Q: The target is the XisI protein from Armatimonas sp., possibly a single domain of it. The binder is a nanobody, and both chains are numbered sequentially as shown.

Target sequence: MDSVKEIIKQILSEYVEFFGIQPNMEIEAIFDDEKGHYELLQHGWIGNRRVHGVFLHLDVKGEKIWIQHDGTSDGIATDLMEAGISPKQIILAFRSPSEREGGIFAVA

Starting nanobody, the first baseline: EVKLVESGGGLVQPGGSLRLSCAASGSSLILFLLGWYRQTPGKQRDLVADINVKGRTNYGDSVKGRFTISRDNTKNTVYLQMNSLKPEDTAVYYCYGRYFDVAEYWGQGTQVTVSS

Modelled complex:
Amino acid sequence: MDSVKEIIKQILSEYVEFFGIQPNMEIEAIFDDEKGHYELLQHGWIGNRRVHGVFLHLDVKGEKIWIQHDGTSDGIATDLMEAGISPKQIILAFRSPSEREGGIFAVA
Amino acid sequence: EVKLVESGGGLVQPGGSLRLSCAASGSSLILFLLGWYRQTPGKQRDLVADINVKGRTNYGDSVKGRFTISRDNTKNTVYLQMNSLKPEDTAVYYCYGRYFDVAEYWGQGTQVTVSS
């Protein structure tokens, strides 16, 4: 039985594979299943520009997914829904609570 | 230092074709969203086309069906094939690259002129 956490880890691992094809850039998966924290930390260089920071940060709280940071171009919520996650399980936590109202995603 | 350099612009008759190229130095483009914008004097830059990391393309309404964006990651280059050119396609065309939410880069631009 696939859990929300296993779906998240599979999707995030696919992003790690994408980063593995670029020299001078690494991405590290930091998964804490006990506390429900799932992050991709990127670090490296674009030319002379230092890159160090969170690329993706998702928290699982109960059956809901809080997207704390989303560095993707198409939105990680799209990948989650394609894998069968209901939009009502997804919170765009990088938006203020008032900005979350009126969309297809959960507010809390 | 990342640099984007456009080439392939010029003068062409209506109905003609041009292929723009944009080559990068200083970094691989493989993880970049790449694109082309154009600008006429007195107006803002408009999206012509972009292509994301996964190869998904997006086009401005006025160029759909006539222009094709593509990328060649082994040559660190993005292309814009422009067919069935019209006088209203006359503009400076800018290469654009964005690395996720971290950085974006612009080329210096190349002039495309469509006139009889």
């Amino acid at each position: 039985m696939d859990s929300v956490k296993e779906i998240i880890k599979q999707i995030l691992s696919e992003y790690v594979e994408f980063f593995g094809i670029q020299p001078n850039m690494e991405i590290e998966a930091i998964f804490d299943d006990e506390k429900g924290h799932y992050e991709l930390l990127q670090h490296g260089w674009i030319g002379n520009r230092r890159v160090h920071g969170v690329f993706l940060h998702l928290d699982v709280k109960g059956e809901k997914i809080w997207i704390q940071h989303d560095g993707t171009s198409d939105g990680i919520a799209t990948d989650l829904m394609e894998a069968g996650i209901s939009p009502k399980q997804i919170i765009l936590a990088f938006r203020s609570p008032s900005e979350r109202e009126g969309g297809i995603f959960a507010v809390a | 230092e990342v640099k984007l350099v456009e080439s392939g612009g010029g003068l062409v008759q209506p109905g003609g074709s041009l292929r723009l190229s944009c080559a990068a130095s200083g970094s691989s483009l493989i993880l970049f969203l790449l694109g082309w914008y154009r600008q006429t004097p007195g107006k803002q830059r408009d999206l012509v086309a972009d292509i994301n990391v996964k190869g998904r393309t997006n086009y401005g309404d006025s160029v759909k069906g006539r222009f094709t964006i593509s990328r060649d990651n082994t040559k660190n280059t993005v292309y814009l094939q422009m067919n069935s050119l019209k006088p209203e396609d006359t503009a400076v065309y800018y290469c654009y690259g964005r690395y996720f939410d971290v950085a974006e880069y612009w080329g210096q631009g190349t002039q495309v002129t469509v006139s009889s």

Every structure and every binding outcome discussed here is a computer prediction, not a measurement.

Q: The first trial is a mutation in the binder's CDR2 loop, V to Y at position 53. The valine packs against F18, on a helix of the target. Will this mutation let the binder engage the target more strongly?

A: Yes, more strongly, by prediction, so Y53 joins the baseline. The tyrosine packs on both F18 and its neighbour F19 in the target. A likely reason is that a large aromatic ring covers this phenylalanine pair better than a small valine can. Nearby, the backbone of the binder's S28 also gains a hydrogen bond to the target's Q22.

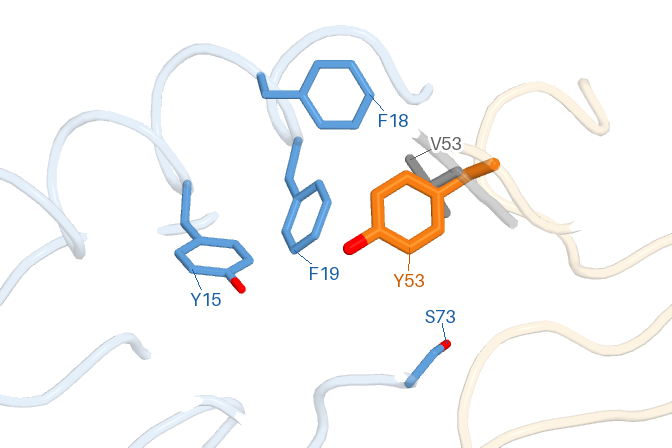
V to Y at position 53, with the old side chain in gray, the new one in orange and the target's Y15, F18, F19 and S73 in blue. Each close-up shows one of several predicted models, with close polar atoms joined by dashes; the description keeps to bonds found in a majority of the models.

Q: The next trial pairs two mutations: Y to R at position 53, and Y to V at position 105 in CDR3. Y53 packs on the target's F18 and F19, and Y105 packs on I46, on a target strand. Sort the pair into one of three bins: stronger binder, weaker binder, or no change.

A: Weaker binder, by a large predicted margin, and the baseline stays as it was. The model settles on no reliable binding pose, so there are no new contacts to read. Swapping an aromatic ring for a charged arginine beside two phenylalanines probably hurts, but the loss of Y105 could matter as much. The trial can't separate them.

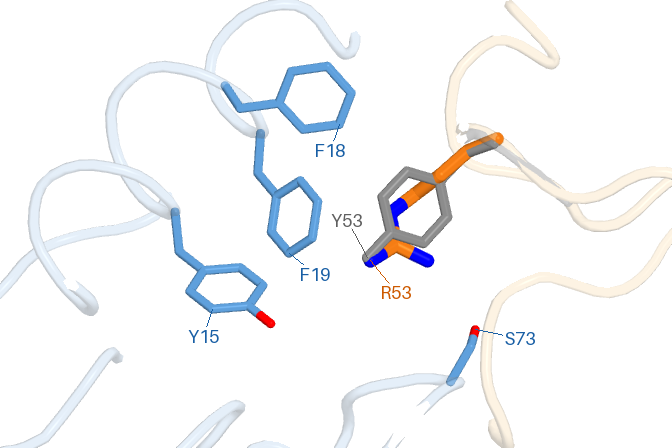
Y to R at position 53, laid onto the earlier design's pose, with the target's Y15, F18, F19 and S73.

Q: Now I to Q at position 30, in CDR1, together with Y to L at position 53. I30 packs on the target's I21 and Q22, while Y53 covers F18 and F19. Does this pair confer improved recognition of the target?

A: No, recognition is predicted to worsen, and the baseline is unchanged. Q30 makes only slight contact with the target's F18 and Q22, and L53 reaches F18 but not F19. R56 of the binder gains salt bridges to the target's D79 and E82, yet these don't rescue the design. Lost greasy contact is the likely cause, though the blame can't be divided between the two mutations.

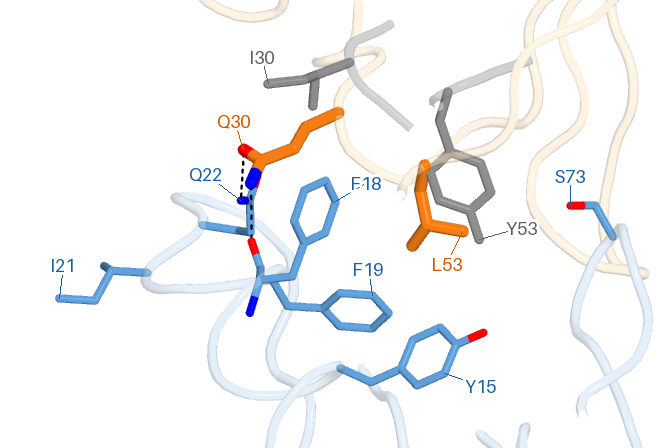
I to Q at position 30 and Y to L at position 53, with the target's Y15, F18, F19, I21, Q22 and S73.

Q: The next mutation is F to Y at position 100, in CDR3. The phenylalanine packs on the target's F19, F55 and T72. Categorise it: affinity-enhancing, affinity-reducing, or affinity-neutral.

A: Affinity-reducing, according to the prediction, so F100 stays. No dependable pose emerges, and the new contacts remain unknown. The two side chains differ only by a hydroxyl group, so the likely problem is placing that polar group among mostly hydrophobic neighbours.

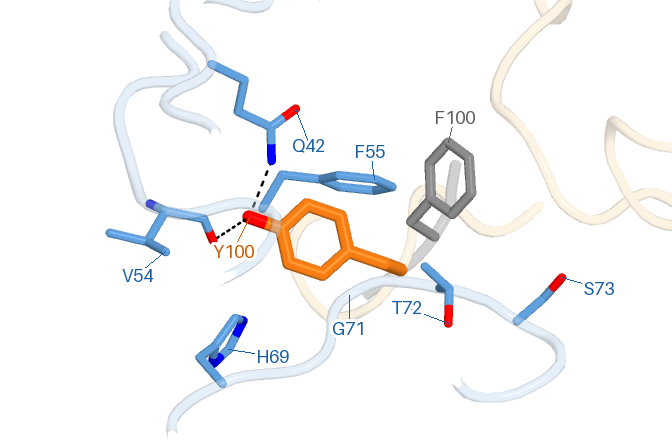
F to Y at position 100, with the target's Q42, V54, F55, H69, G71, T72 and S73.

Q: At position 52, in CDR2, N is replaced by Y. The asparagine sits at the edge of the contact, just grazing D74 in a target loop. Will this mutation let the binder engage the target more strongly?

A: No, less strongly, the model predicts, and N52 is kept. The tyrosine packs on the target's S73 instead of meeting D74. That is more contact than before, so the contacts alone don't explain the result. The bulk of the new ring may simply be hard to accommodate here.

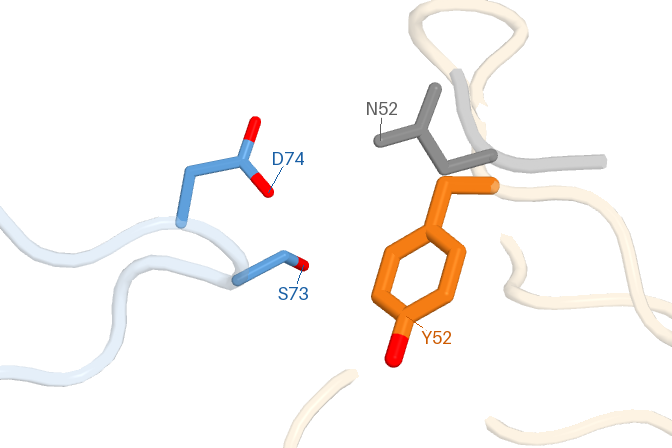
N to Y at position 52, with the target's S73 and D74.

Q: Position 53 comes up again, this time alone, as Y to I. The tyrosine packs on the target's F18 and F19. Sort this mutation: stronger binder, weaker binder, or no change.

A: Weaker binder, by prediction; the baseline keeps Y53. The isoleucine still packs on both F18 and F19, so merely touching the pair isn't enough. The likely difference is aromaticity, since isoleucine is greasy but has no flat ring to set against the phenylalanines. Contacts from the binder's S28 to the target's Q22 and P23 also disappear.

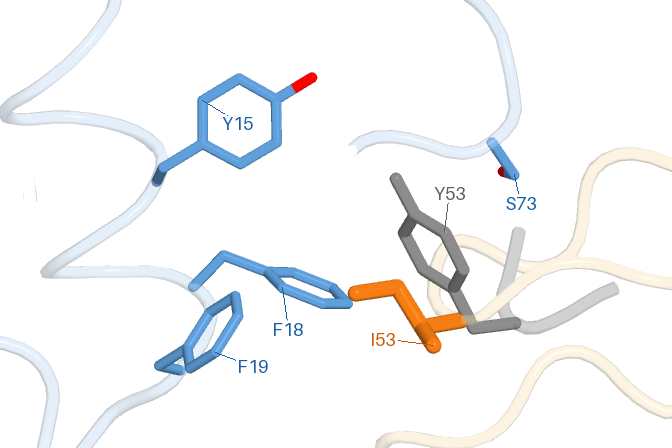
Y to I at position 53, with the target's Y15, F18, F19 and S73.

Q: Next is L to D at position 31, in CDR1. The leucine packs on the target's F18, F19 and Q22. Does this mutation confer improved recognition of the target?

A: No, recognition is predicted to worsen severely, and L31 remains. The model finds no trustworthy pose for the variant. The probable reason is that a negative charge takes the place of a greasy side chain next to two phenylalanines.

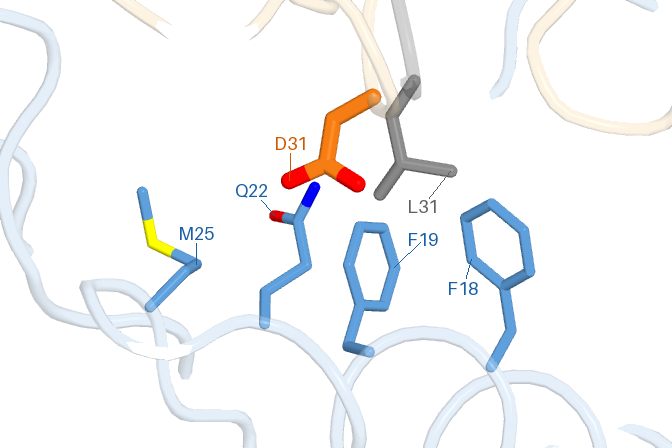
L to D at position 31, with the target's F18, F19, Q22 and M25.

Q: Also in CDR1, S becomes G at position 28. The serine packs on the target's P23, and its backbone hydrogen-bonds to Q22. Categorise this mutation: affinity-enhancing, affinity-reducing, or affinity-neutral.

A: Affinity-enhancing, the model predicts, so G28 enters the baseline. The glycine itself does less than the serine did, barely meeting the target's Q22. Instead the whole pose shifts: the binder's L29 now packs on the target's M25 and I46, and I30 reaches F18, while L31 gives up F18 and F19. Glycine's extra backbone freedom may allow this rearrangement, but that is only an inference.

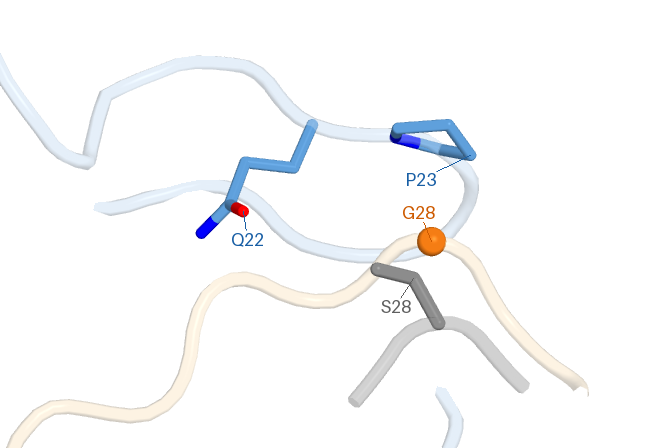
S to G at position 28, with the target's Q22 and P23.

Q: Two mutations arrive together: I to S at position 30, and R to S at position 98 in CDR3. In the shifted pose, I30 packs on the target's F18 and F19 and makes a backbone hydrogen bond to Q22, while R98 hydrogen-bonds to S73. Will the pair let the binder engage the target more strongly?

A: No, far less strongly, by prediction, and neither mutation is carried forward. The variant gives no pose worth interpreting. Serine is too short to replace either the greasy bulk of I30 or the reach of R98, so either change could be responsible.

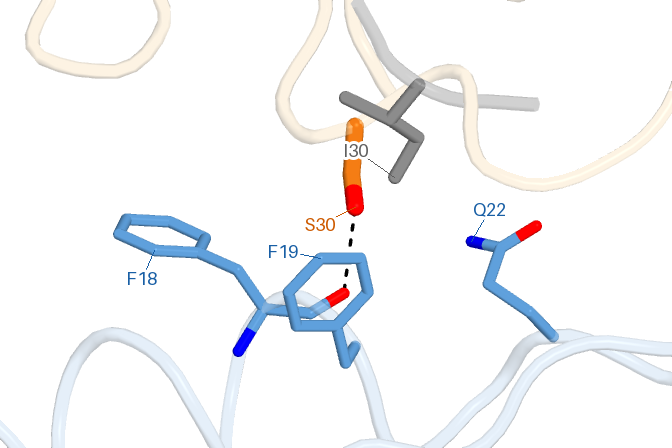
I to S at position 30, with the target's F18, F19 and Q22.

Q: Now F to Y at position 32, in CDR1. The phenylalanine packs on the target's Y15, F19 and T72. Sort it: stronger binder, weaker binder, or no change.

A: Stronger binder, by prediction, and Y32 joins the baseline. The tyrosine keeps all three packing contacts and its side chain adds a hydrogen bond to the backbone of the target's T72. The likely gain is that the hydroxyl finds a polar partner while the ring stays where it was.

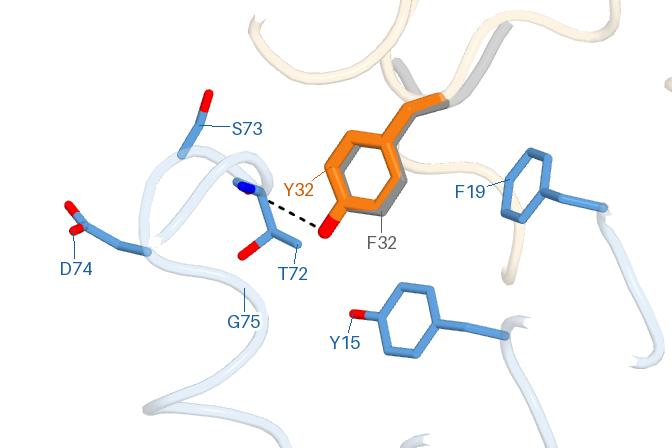
F to Y at position 32, with the target's Y15, F19, T72, S73, D74 and G75.

Q: Positions 30 and 98 change together once more, now I to K and R to D. I30 packs on the target's F18, F19 and Q22 and hydrogen-bonds to Q22 through its backbone; R98 hydrogen-bonds to S73. Does this pair confer improved recognition of the target?

A: Yes, recognition is predicted to improve, and both mutations enter the baseline. K30 keeps the isoleucine's contacts and adds a side-chain hydrogen bond to the backbone of the target's F18. D98 still hydrogen-bonds to S73. Elsewhere in the binder, N52 now hydrogen-bonds to the target's D74, R56 forms a salt bridge with D74, and K54 forms one with E14. Lysine plausibly suits position 30 because its long greasy chain can pack while its charged end finds a polar partner, but the two mutations weren't tried separately.

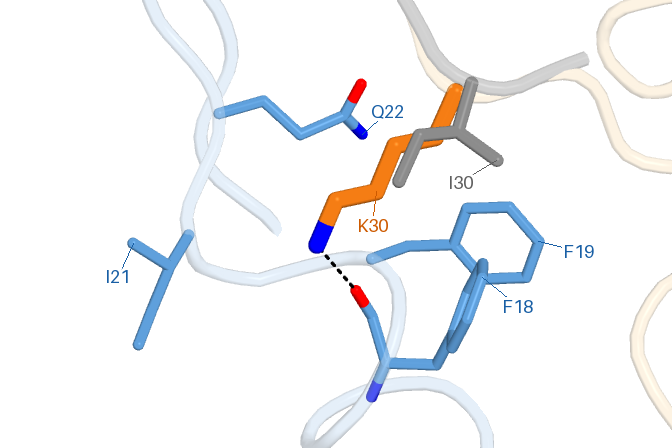
I to K at position 30, with the target's F18, F19, I21 and Q22.

Q: Another pair follows: K to L at position 54, in CDR2, and F to L at position 100. K54 holds salt bridges to the target's E14 and D79, and F100 packs on Y15, F19, F55, G71 and T72. Categorise the pair: affinity-enhancing, affinity-reducing, or affinity-neutral.

A: Affinity-reducing, and strongly so in the prediction; the baseline holds. L54 has no steady contact with the target, and L100 retains only F19 and F55. Leucine can't form salt bridges and has no aromatic ring, so both changes plausibly cost something, in unknown shares.

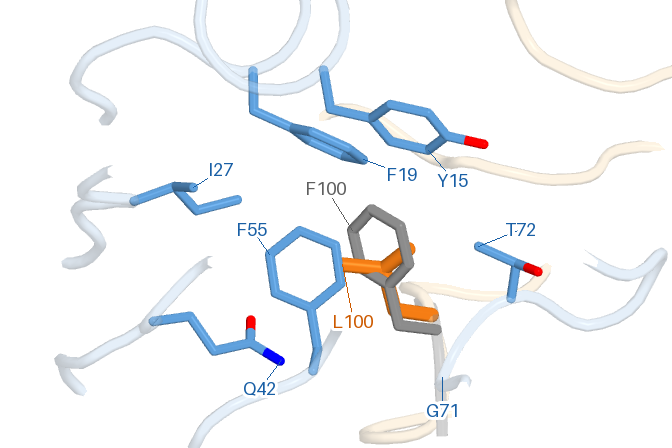
F to L at position 100, with the target's Y15, F19, I27, Q42, F55, G71 and T72.

Q: N to L at position 52 is next. The asparagine now hydrogen-bonds to the target's D74. Will this mutation let the binder engage the target more strongly?

A: No, much less strongly, by prediction, so N52 stays. The leucine still packs on D74 but can't hydrogen-bond to it, and the binder's Y32 loses its own contacts with D74 as well. A greasy side chain is probably a poor partner for a charged aspartate.

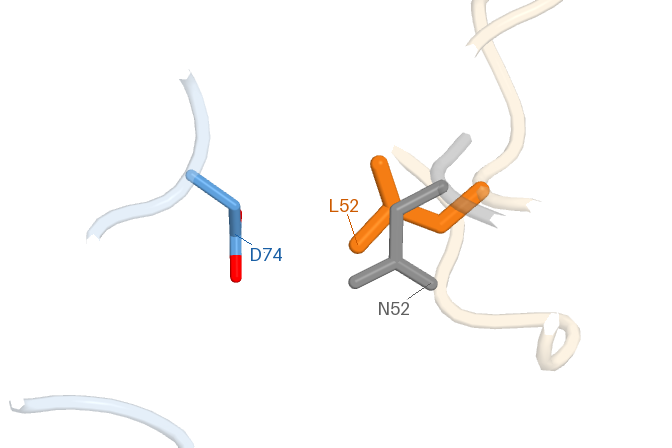
N to L at position 52, with the target's D74.

Q: At position 54, K is replaced by D. The lysine makes salt bridges to the target's E14 and D79. Sort this mutation: stronger binder, weaker binder, or no change.

A: Weaker binder, by a wide predicted margin, and K54 is retained. The new aspartate sits close to the target's D79, which carries the same negative charge. Repulsion in place of attraction is the likely reason.

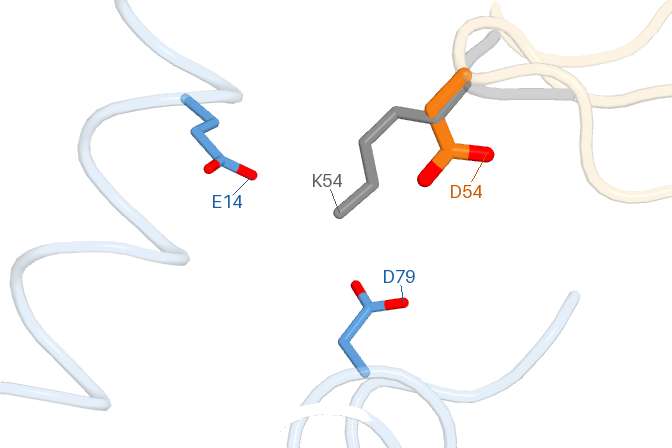
K to D at position 54, with the target's E14 and D79.

Q: Y to I at position 53 returns, now on the updated baseline, where the tyrosine packs on the target's Y15 as well as F18 and F19. Does it confer improved recognition here?

A: No, recognition is again predicted to worsen, and Y53 remains. The isoleucine keeps F18 and F19 but loses Y15, and the binder's F100 lets go of Y15 too. As before, an aliphatic side chain seems a poor substitute for an aromatic one at this spot.

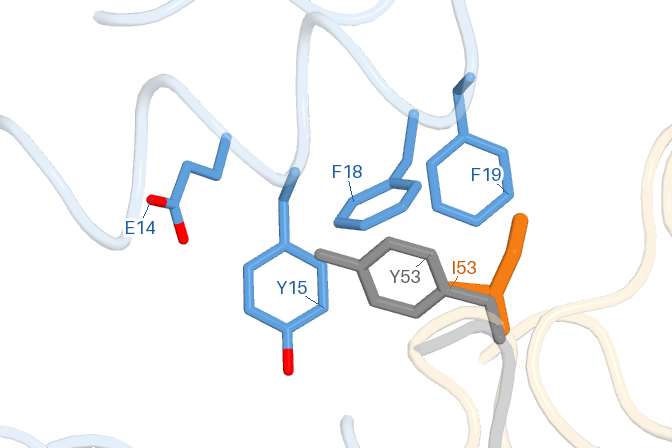
Y to I at position 53 on the updated baseline, with the target's E14, Y15, F18 and F19.

Q: In CDR1, L becomes F at position 29. The leucine packs on the target's I46. Categorise this mutation: affinity-enhancing, affinity-reducing, or affinity-neutral.

A: Affinity-reducing, with a large predicted loss, so L29 stays. No reliable pose comes out, and the contacts can't say why. The larger phenylalanine may not fit the space the leucine occupies.

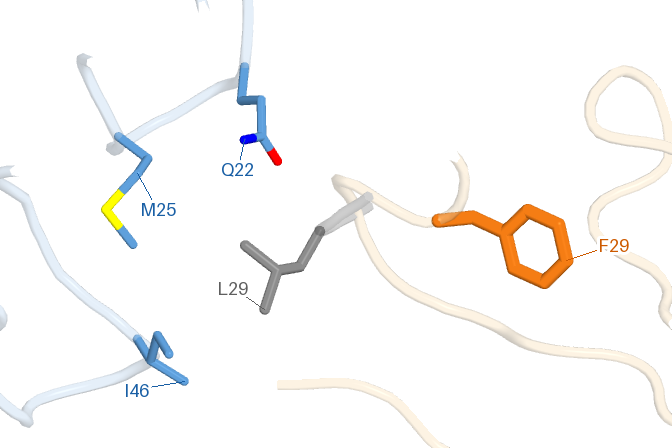
L to F at position 29, laid onto the earlier design's pose, with the target's Q22, M25 and I46.

Q: The same leucine is then changed to S at position 29, again giving up a side chain that packs on the target's I46. Will this let the binder engage the target more strongly?

A: No, less strongly, the model predicts, and the baseline doesn't move. S29 barely meets the target's Q22 and loses I46 altogether. Serine is small and polar, so the likely cost is the lost hydrophobic contact.

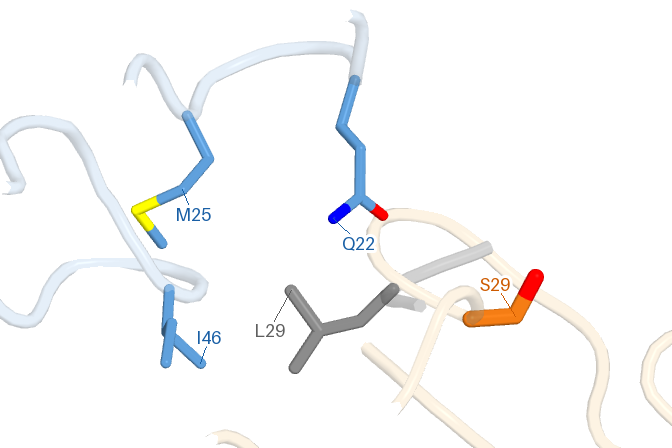
L to S at position 29, with the target's Q22, M25 and I46.

Q: Then Y to T at position 99, in CDR3. The tyrosine packs on the target's M25 and Q42, and also hydrogen-bonds to Q42. Sort it: stronger binder, weaker binder, or no change.

A: Weaker binder, by prediction, and Y99 is kept. The threonine only grazes the target's I46, and the contacts with M25 and Q42 are gone. Threonine is probably too small to replace the tyrosine's broad packing.

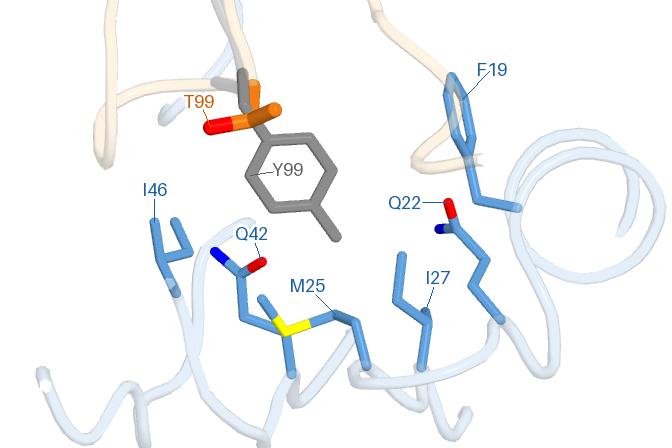
Y to T at position 99, with the target's F19, Q22, M25, I27, Q42 and I46.

Q: Which design stands as the overall best?

A: It is the starting nanobody with five mutations: S to G at 28, I to K at 30, F to Y at 32, V to Y at 53 and R to D at 98. It is predicted to bind far more strongly than the start.

Final nanobody: EVKLVESGGGLVQPGGSLRLSCAASGSGLKLYLLGWYRQTPGKQRDLVADINYKGRTNYGDSVKGRFTISRDNTKNTVYLQMNSLKPEDTAVYYCYGDYFDVAEYWGQGTQVTVSS

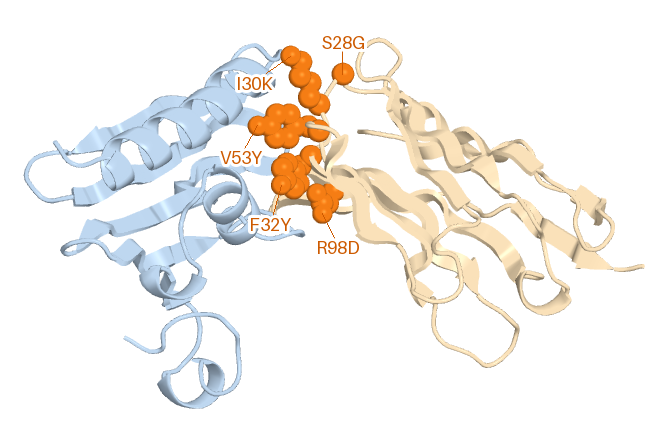
The whole final complex, with the target in pale blue, the binder in pale orange and the side chains that differ from the start as orange spheres.

Q: What, then, does this target want from a binder?

A: The predictions favor aromatic side chains over the target's Y15, F18 and F19. Tyrosine at 53 is preferred to valine and isoleucine; leucine and arginine also fared worse there, though only alongside other changes. Tyrosine suits 32, where it can also hydrogen-bond, whereas 100 favors phenylalanine over tyrosine. Leucine at 100 was tried only with the loss of K54.

Around the target's acidic E14, D74, D79 and E82, they favor positive charge at 54 and 56, though 56 was never varied. Position 54 should not be negative. Asparagine at 52, facing D74, is favored over tyrosine and leucine.

At the target's M25, Q42 and I46, leucine suits 29, neither larger nor smaller and polar, and tyrosine suits 99. Glycine at 28 helps, apparently through the shift in pose. Lysine at 30 and aspartate at 98 look good together, but their separate worth is unknown. An aspartate at 31 is best avoided, although that was tested only before the pose shifted.